Interviewer: How does a small helical protein cover a surface where exposed hydrophobic side chains sit among acidic residues and polar loops? That is the problem at this site on protein yippee-like 1 isoform X1, from Erythranthe guttata.

The target sequence: MEGPSLVCYEQNKDTRFFVCRHCKTHLSLYSEMLYRYPTSHVAIFGSMVNVDLLSDKHPIEPGETSAAAFCINCESQVGYKFIALRLETYALKTGRFMVDTSELLFWNGNHMVYADSGVPVQNA

The starting minibinder, 66 residues long: SFEIVFIAAQVIVAAERGLGSPEKFKKLRDKLKEKRKEEGKEVSDEEAEEFLRELYEEAKESYNQQ

A model of the two together, with the target as the first chain:
């Protein structure tokens, strides 16, 4: 019997990473966040773990597609992966993820916080 | 919210590739307004245009600092 193995990062004062806000599954390292666009709550990540892609691809521009990326544990969407790009730019390269940071929590080395705002997660 | 991420991608593409037109910008504005209304966060034309402009400038600033 096989099931997916989840990648887990160490959680201590020296580590920084993002997790799914709904189920806390680890999704990517802080060092993988390449660009932030806070106006839209978007960030570009170089890689992610514990995500699956929808088989249906979404057109972006003629000849360019992306796939929705989901947390494999709770199936919440976290963003898109760029599948085919005709012209790669500085931030937009094939294989990178465009992520909605409102779907993430962030381990900052001391607390789990909301990734957009930095507000600590409440124990209520 | 993921429709907003997709709109952001197209704005970032326009900023980094130097590809954009008033017609495409207007289409994105109208789409943004539609999605904000679906979220219960209806915005004016001017508010939507400002959001897209800010995003465009964020992308240009990020690109230009490389």
């Amino acid at each position: 019997m096989e099931g997916p193995s989840l990648v887990c990062y160490e959680q201590n004062k020296d580590t920084r990473f993002f997790v799914c806000r709904h189920c806390k599954t680890h999704l990517s390292l802080y060092s993988e966040m390449l660009y932030r666009y806070p106006t839209s709550h978007v960030a570009i990540f170089g890689s992610m773990v514990n995500v699956d892609l929808l088989s249906d691809k979404h057109p972006i521009e003629p000849g360019e597609t992306s796939a929705a990326a989901f947390c494999i544990n709770c199936e919440s969407q976290v963003g898109y992966k760029f599948i085919a790009l005709r012209l790669e730019t500085y931030a937009l390269k094939t294989g990178r993820f465009m992520v909605d940071t409102s779907e993430l929590l962030f381990w900052n080395g001391n607390h789990m916080v909301y990734a957009d705002s930095g507000v600590p997660v409440q124990n209520a | 919210s993921f429709e907003i991420v997709f709109i952001a991608a197209q704005v970032i593409v326009a900023a980094e590739r130097g590809l954009g037109s008033p017609e495409k910008f207007k289409k994105l504005r109208d789409k943004l307004k539609e999605k904000r209304k679906e979220e219960g966060k209806e915005v004016s034309d001017e508010e939507a245009e400002e959001f897209l402009r800010e995003l465009y400038e964020e992308a240009k600033e990020s690109y230009n600092q490389q």

Designer: The binder's first helix lies across the target's strands and neighbouring loops, while its third helix meets the stretch around target Tyr37. All structures and outcomes here are computed predictions, and experiments might show something different.

Interviewer: How is binding affected by Ser1Thr/Glu54Gln/Glu58Tyr?

Designer: Very negatively, by prediction. Binder Glu58, in the third helix, rests against target Tyr37, Pro38 and Thr39, hydrogen-bonding to the threonine's side chain and backbone. Binder Ser1 and Glu54 only graze the target. The candidate has no reliable pose, but I suspect a bulky tyrosine cannot replace the carboxylate's bonds.

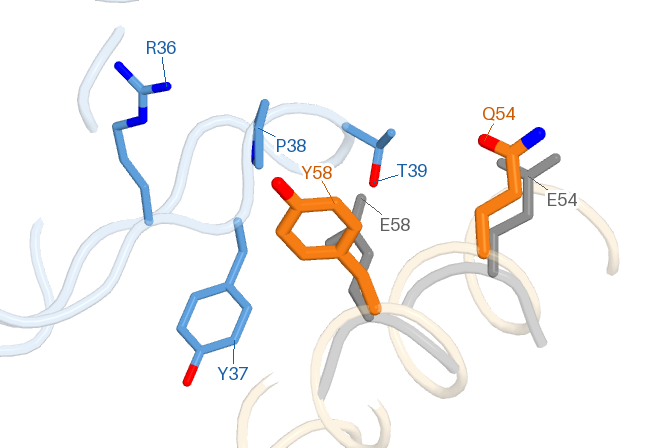
Binder Glu58Tyr/Glu54Gln is shown near target Tyr37, Pro38 and Thr39, with old side chains gray, new ones orange and target residues blue. In every panel, a dashed line is a polar contact in that particular model; the text follows the consensus of the predictions, so the two can differ.

Interviewer: Assess whether Ala9Gln/Glu54Lys damages binding to the target.

Designer: It doesn't; predicted binding improves. In the binder's first helix, Ala9 reaches only target Met98, whereas glutamine also reaches Ile60 and Phe82. Binder position 54 stays marginal, so filling that hydrophobic space is the likelier cause. Both substitutions enter the parent sequence, the best design so far, on which further candidates are built.

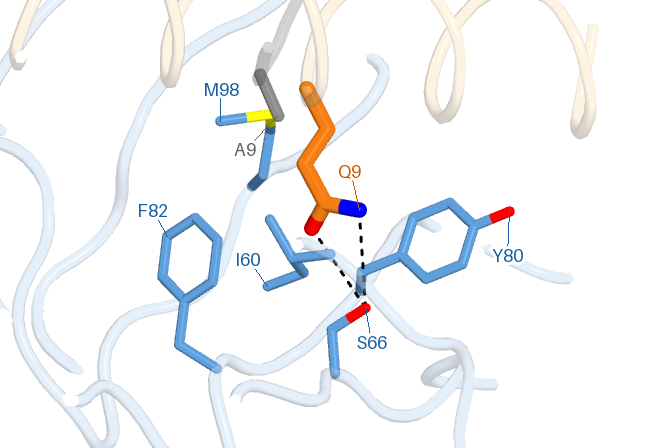
Binder Ala9Gln appears among target Ile60, Phe82 and Met98.

Interviewer: Does Glu16Thr/Ala59Tyr weaken or strengthen the association?

Designer: It weakens it greatly in the prediction. Threonine at binder position 16, in the first helix, still touches target Thr89 but loses glutamate's hydrogen bond to it and the contact with Ala91. Binder Tyr59 lies against target Tyr37 and bonds to Thr89 itself, yet binder contacts with target Leu92 and Tyr35 disappear. Threonine may be too short, or tyrosine too bulky.

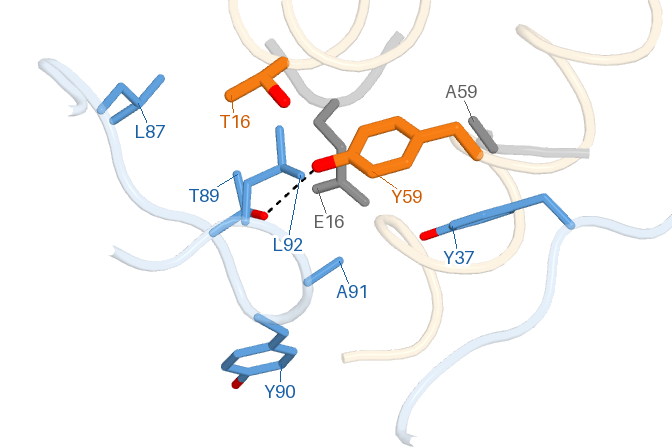
Binder Glu16Thr/Ala59Tyr is drawn with target Tyr37, Thr89 and Ala91.

Interviewer: What does Val13Gln/Glu58Ser/Gln66Glu do to binding?

Designer: It sharply reduces predicted binding. In the parent sequence, binder Val13 touches target Leu92, and the terminal Gln66 meets target Tyr35 and Tyr90. Serine may be too short for binder Glu58's bonds to target Thr39, but without a trustworthy pose, any of these substitutions could be responsible.

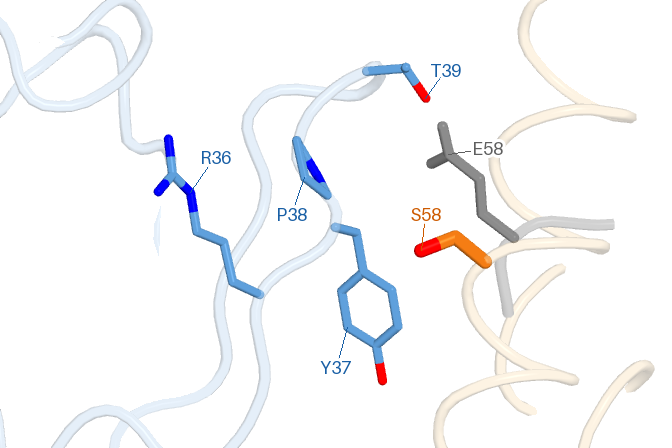
Binder Glu58Ser is shown beside target Tyr37, Pro38 and Thr39.

Interviewer: Is Gln9Ala/Ile12Phe/Lys24Glu damaging?

Designer: It is; modelled binding suffers badly, and the binder's placement becomes uncertain. Alanine gives up the reach of binder Gln9. Phenylalanine may crowd the space where binder Ile12 meets target Tyr37 and Leu92. In the second helix, binder Lys24 loses the positive charge needed for its salt bridge to target Glu61. These effects can't be separated.

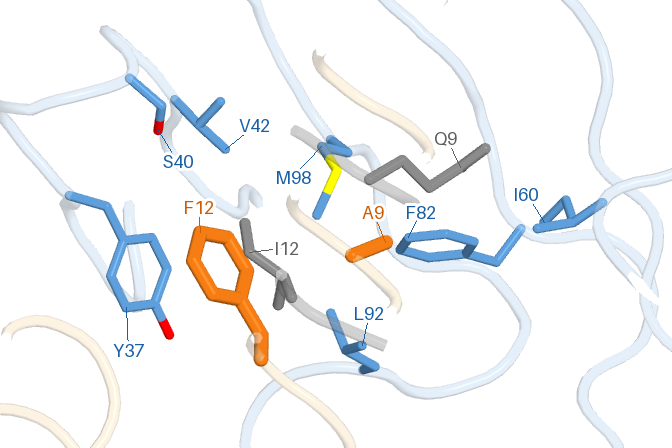
Binder Ile12Phe/Gln9Ala appears with target Tyr37, Phe82, Leu92 and Met98.

Interviewer: Does Val5Arg/Arg17Ala/Glu58Val loosen or tighten the association?

Designer: It is predicted to loosen it severely, with no dependable pose. Binder Val5 sits against target Tyr80, Met98 and Asp100, a largely hydrophobic spot that may suit arginine poorly despite the aspartate. Alanine cannot keep binder Arg17's salt bridge to target Glu64, nor can valine keep binder Glu58's hydrogen bonds.

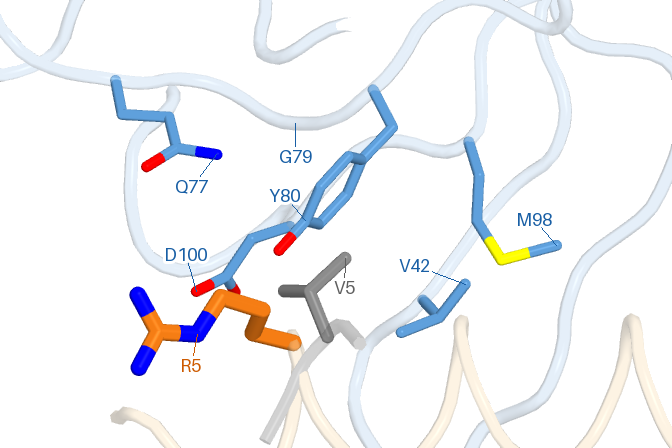
Binder Val5Arg, laid onto the parent sequence's pose, is shown near target Tyr80, Met98 and Asp100.

Interviewer: How is binding affected by Phe6Pro/Ser62Asn?

Designer: Positively, the prediction says, and both join the parent sequence. Binder Pro6 settles against target Tyr80, which phenylalanine only brushes. In the third helix, binder Asn62 trades serine's glancing contacts for a hydrogen bond to the backbone of target Arg36, although binder Gln66 lets go of target Tyr35. Proline usually disrupts helices but may be tolerated this near the start of one. Either substitution could supply the gain.

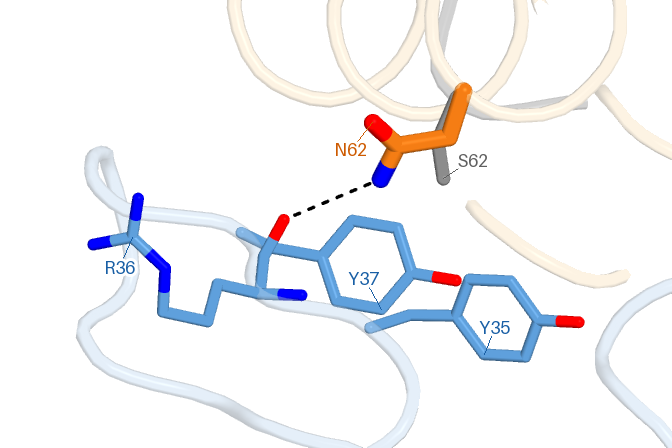
Binder Ser62Asn is drawn beside target Tyr35, Arg36 and Tyr37.

Interviewer: Assess whether Gln9Ala/Asn62Glu harms binding.

Designer: It does; predicted binding falls steeply. Binder Ala9 keeps target Met98 but loses Ile60 and Phe82. Binder Glu62 exchanges the bond to target Arg36 for contact with Tyr35 and Tyr37. The space left by alanine is a plausible cause, though the new charge may contribute.

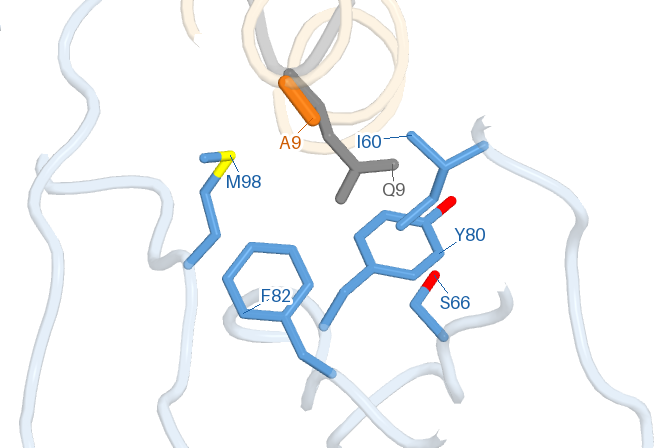
Binder Gln9Ala is shown with target Ile60, Phe82 and Met98.

Interviewer: Does Val13Thr/Phe51Leu weaken or strengthen the association?

Designer: It weakens it, as modelled. Binder residue 13 switches from target Leu92 to Thr89, and binder Leu51 scarcely reaches target Thr39, where phenylalanine covers both Thr39 and Ser40. Binder Arg17 also loses its salt bridge. Added contacts at binder Phe2 apparently don't make up for those losses.

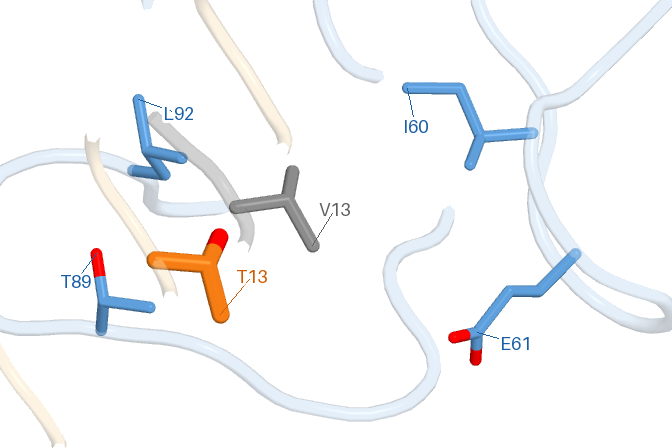
Binder Val13Thr appears near target Thr89 and Leu92.

Interviewer: How does binding respond to Gln9Ala/Lys24Glu?

Designer: Very poorly, in the prediction. Binder Ala9 again falls short of target Ile60 and Phe82. Binder Glu24 makes no lasting contact, where lysine pairs with target Glu61. Lost packing and an acid facing an acidic loop could both matter.

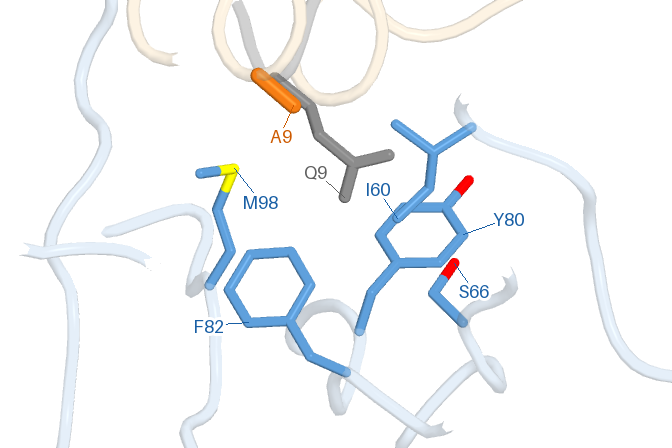
Binder Gln9Ala is drawn among target Ile60, Tyr80, Phe82 and Met98.

Interviewer: Does Ser1Gln/Arg17Asn damage binding?

Designer: It does; computed binding suffers. Binder Arg17 pairs with target Glu64 and lies along Leu87, bonding to its backbone, while the shorter, neutral asparagine only skims that loop. Binder Gln1 also loses the backbone hydrogen bond that serine makes to target Asp100. The first helix seems to lose support at both ends.

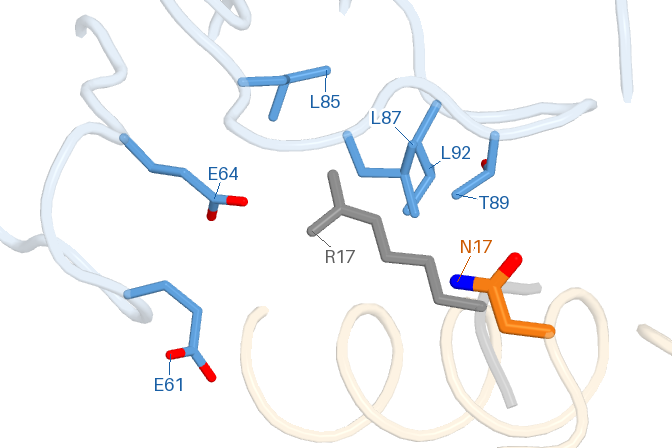
Binder Arg17Asn is shown with target Glu64, Leu87 and Thr89.

Interviewer: Is the association weaker or stronger with Val5Phe/Ala8Val/Asn62Leu?

Designer: Stronger, by prediction, and all three enter the parent sequence. Binder Phe5 keeps valine's contacts and adds target Val42 and Val99. Binder Val8 fits against target Ser40, Val42 and Met98, where alanine makes little contact. Binder Leu62 gives up the bond to target Arg36 and leans on Tyr37. Broader hydrophobic coverage probably outweighs contacts lost at binder Pro6 and Gln9, though no single substitution can take the credit.

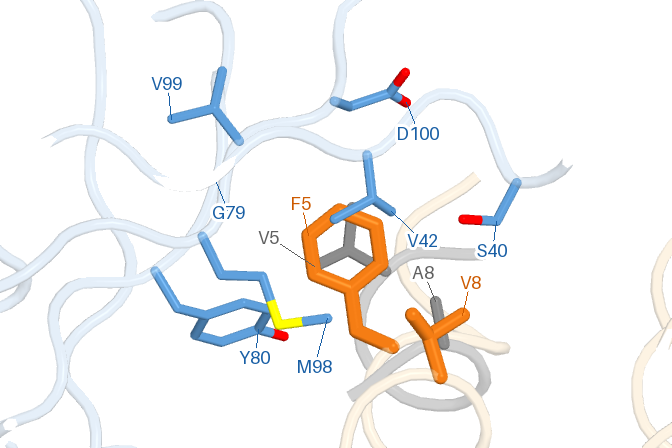
Binder Val5Phe/Ala8Val appears with target Ser40, Val42, Tyr80 and Met98.

Interviewer: How is binding affected by Glu58Lys/Gln66Phe?

Designer: Negatively, and the predicted loss is large. Binder Lys58 still touches target Thr39 but loses the hydrogen bonds, which lysine's side chain cannot accept. Binder residue 66 moves from target Tyr90 to Arg36, and the whole binder shifts, taking its Val8 off target Val42 and Met98. I suspect the lost glutamate, without being able to exclude the phenylalanine.

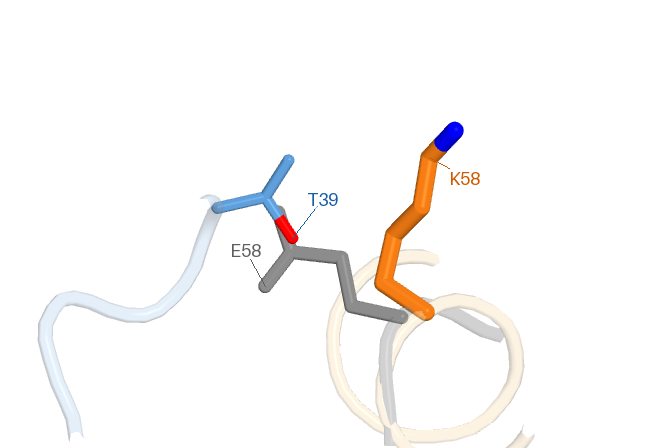
Binder Glu58Lys is shown beside target Thr39, with the old binder laid onto the new pose.

Interviewer: Assess whether Phe5Val/Lys54Tyr impairs binding.

Designer: It does; expected binding drops heavily. Binder Val5 retains target Tyr80 and Met98 but loses Val42, Val99 and Asp100, and binder Phe2 comes away from target Val78, Gly79 and Tyr80. Binder position 54 hardly meets the target either way, which points toward the missing ring at position 5.

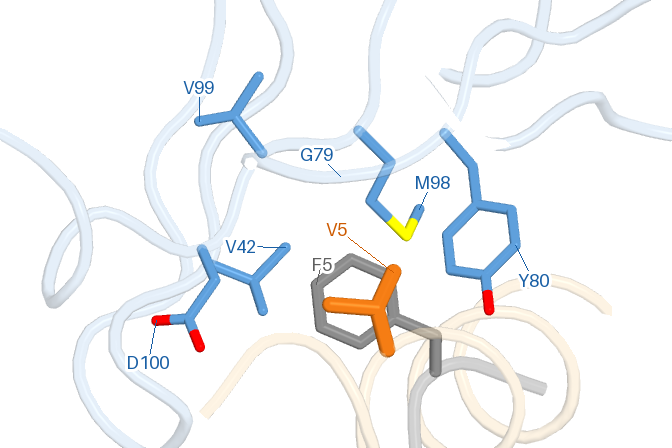
Binder Phe5Val is drawn with target Val42, Tyr80, Met98 and Val99.

Interviewer: Does Lys54Arg/Gln66Leu weaken or strengthen the association?

Designer: It does neither appreciably in the prediction, so the parent sequence stays. Binder Arg54 keeps lysine's charge and its faint contact with target Thr39, and binder Leu66 rests on target Tyr90 as glutamine does. These peripheral positions seem to have some latitude.

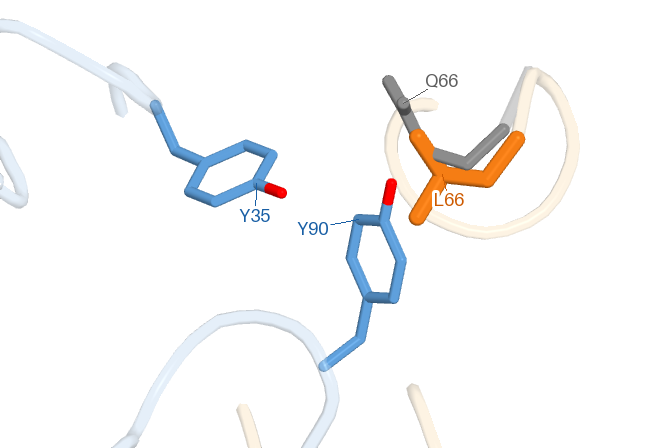
Binder Gln66Leu appears near target Tyr35 and Tyr90.

Interviewer: How is binding affected by Phe2Tyr/Phe5Trp?

Designer: It isn't, really, as modelled, and neither is kept. Binder Tyr2 adds a hydrogen bond to the backbone of target Gln77 but loses Val78. Binder Trp5 covers phenylalanine's patch plus target Gly79, while binder Val8 loses target Val42. The larger rings appear to trade contacts without a net gain.

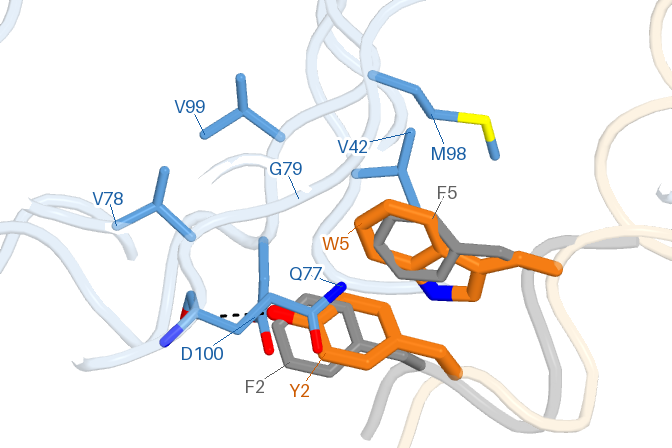
Binder Phe5Trp/Phe2Tyr is shown with target Val42, Gln77, Gly79 and Met98.

Interviewer: Does Phe2His/Val8Gln/Gln66Met hurt binding?

Designer: It does; predicted binding is far weaker. Binder His2 hydrogen-bonds to target Gln77 and Glu103 but leaves Val78, Gly79 and Tyr80. Binder Gln8 loses valine's close fit, while Met66 keeps the contact with target Tyr90. Binder Glu16 also loses its bond to that tyrosine's backbone. New polar bonds seem a poor exchange for hydrophobic packing here.

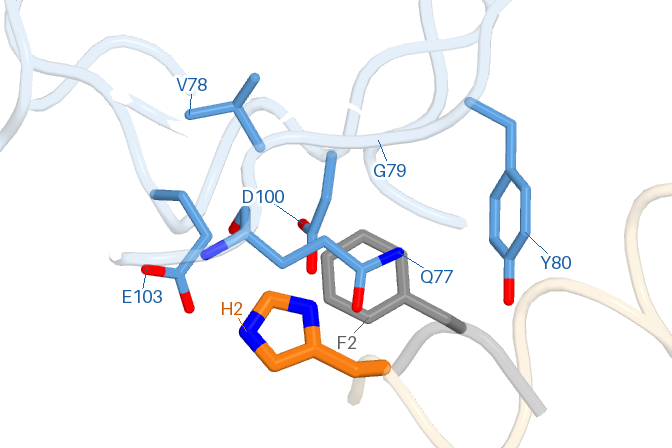
Binder Phe2His is drawn beside target Gln77, Tyr80 and Glu103.

Interviewer: Does Phe5Glu/Pro6Ile/Gln10Arg weaken or strengthen the association?

Designer: It weakens the computed association. Binder Glu5 keeps target Tyr80 but loses most of the ring's contacts and brings a negative charge close to target Asp100. Binder Ile6 touches target Ile60 as proline does. Binder Arg10 replaces a hydrogen bond to target Glu61 with salt bridges to Glu61 and Glu64, which may cushion the loss.

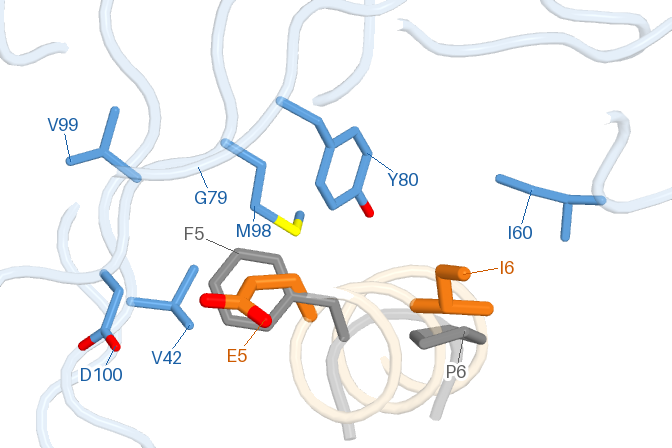
Binder Phe5Glu/Pro6Ile appears with target Ile60, Tyr80 and Asp100.

Interviewer: What is the effect of Phe2Tyr/Gln9Ile on binding?

Designer: Hardly any is predicted, and the parent sequence stays. Binder Tyr2 keeps phenylalanine's contacts and bonds to the backbone of target Gln77. Binder Ile9 loses glutamine's hydrogen bond to target Glu64, but adds Phe82 and Met98 to its contacts with Ile60 and Leu92. That suggests filling this space matters more than having an amide.

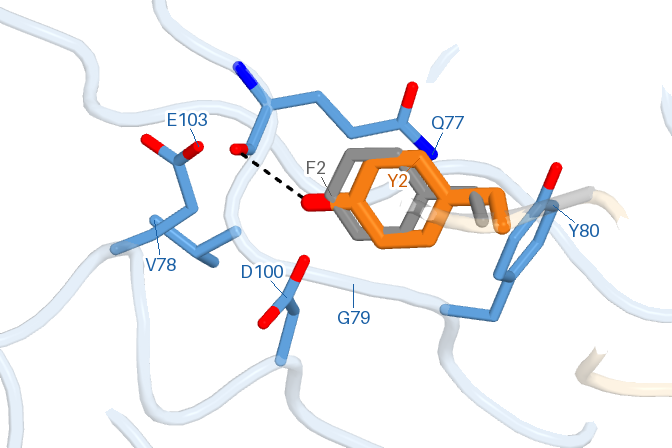
Binder Phe2Tyr is shown near target Gln77, Val78 and Tyr80.

Interviewer: Which design comes out best overall?

Designer: The one carrying Val5Phe/Phe6Pro/Ala8Val/Ala9Gln/Glu54Lys/Ser62Leu. It is predicted to bind far better than the starting design, and its interface is modelled with confidence.

Its sequence: SFEIFPIVQQVIVAAERGLGSPEKFKKLRDKLKEKRKEEGKEVSDEEAEEFLRKLYEEAKELYNQQ

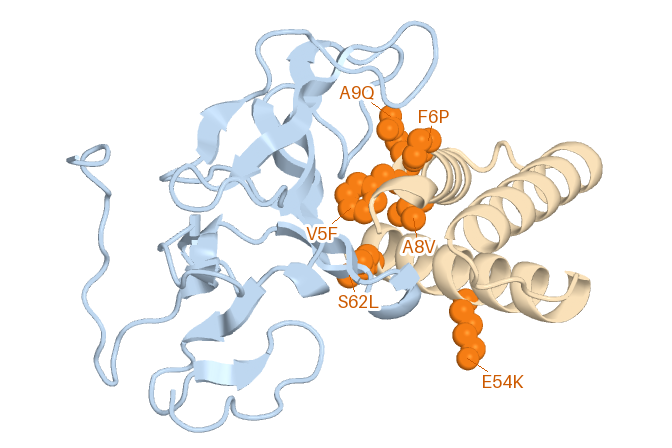
The whole final complex shows the target in pale blue and the binder in pale orange, with side chains that differ from the start as orange spheres.

Interviewer: So what does this target want from a binder?

Designer: The predictions favor a first helix that covers the hydrophobic strands around target Val42, Tyr80 and Met98. That means aromatic rings at binder positions 2 and 5, a compact hydrophobic residue such as valine at 8, and glutamine or isoleucine at 9. Proline is accommodated at 6. Farther along, they favor long polar side chains, binder Glu16 and Arg17, reaching the target loop from Leu87 to Ala91.

On the third helix, they favor binder Glu58 bonding to target Thr39, with binder Phe51 nearby and Leu62 against target Tyr37. Every candidate replacing that glutamate fares far worse, whereas binder positions 54 and 66 tolerate some variation.

Since substitutions always come in groups, these preferences are inferences. With that caution, the predictions argue against shrinking binder positions 5, 9, 16 or 17, placing a charge at 5, trading the packing at 2 and 8 for polar contacts, reversing the charge at 24, or giving up the carboxylate at 58.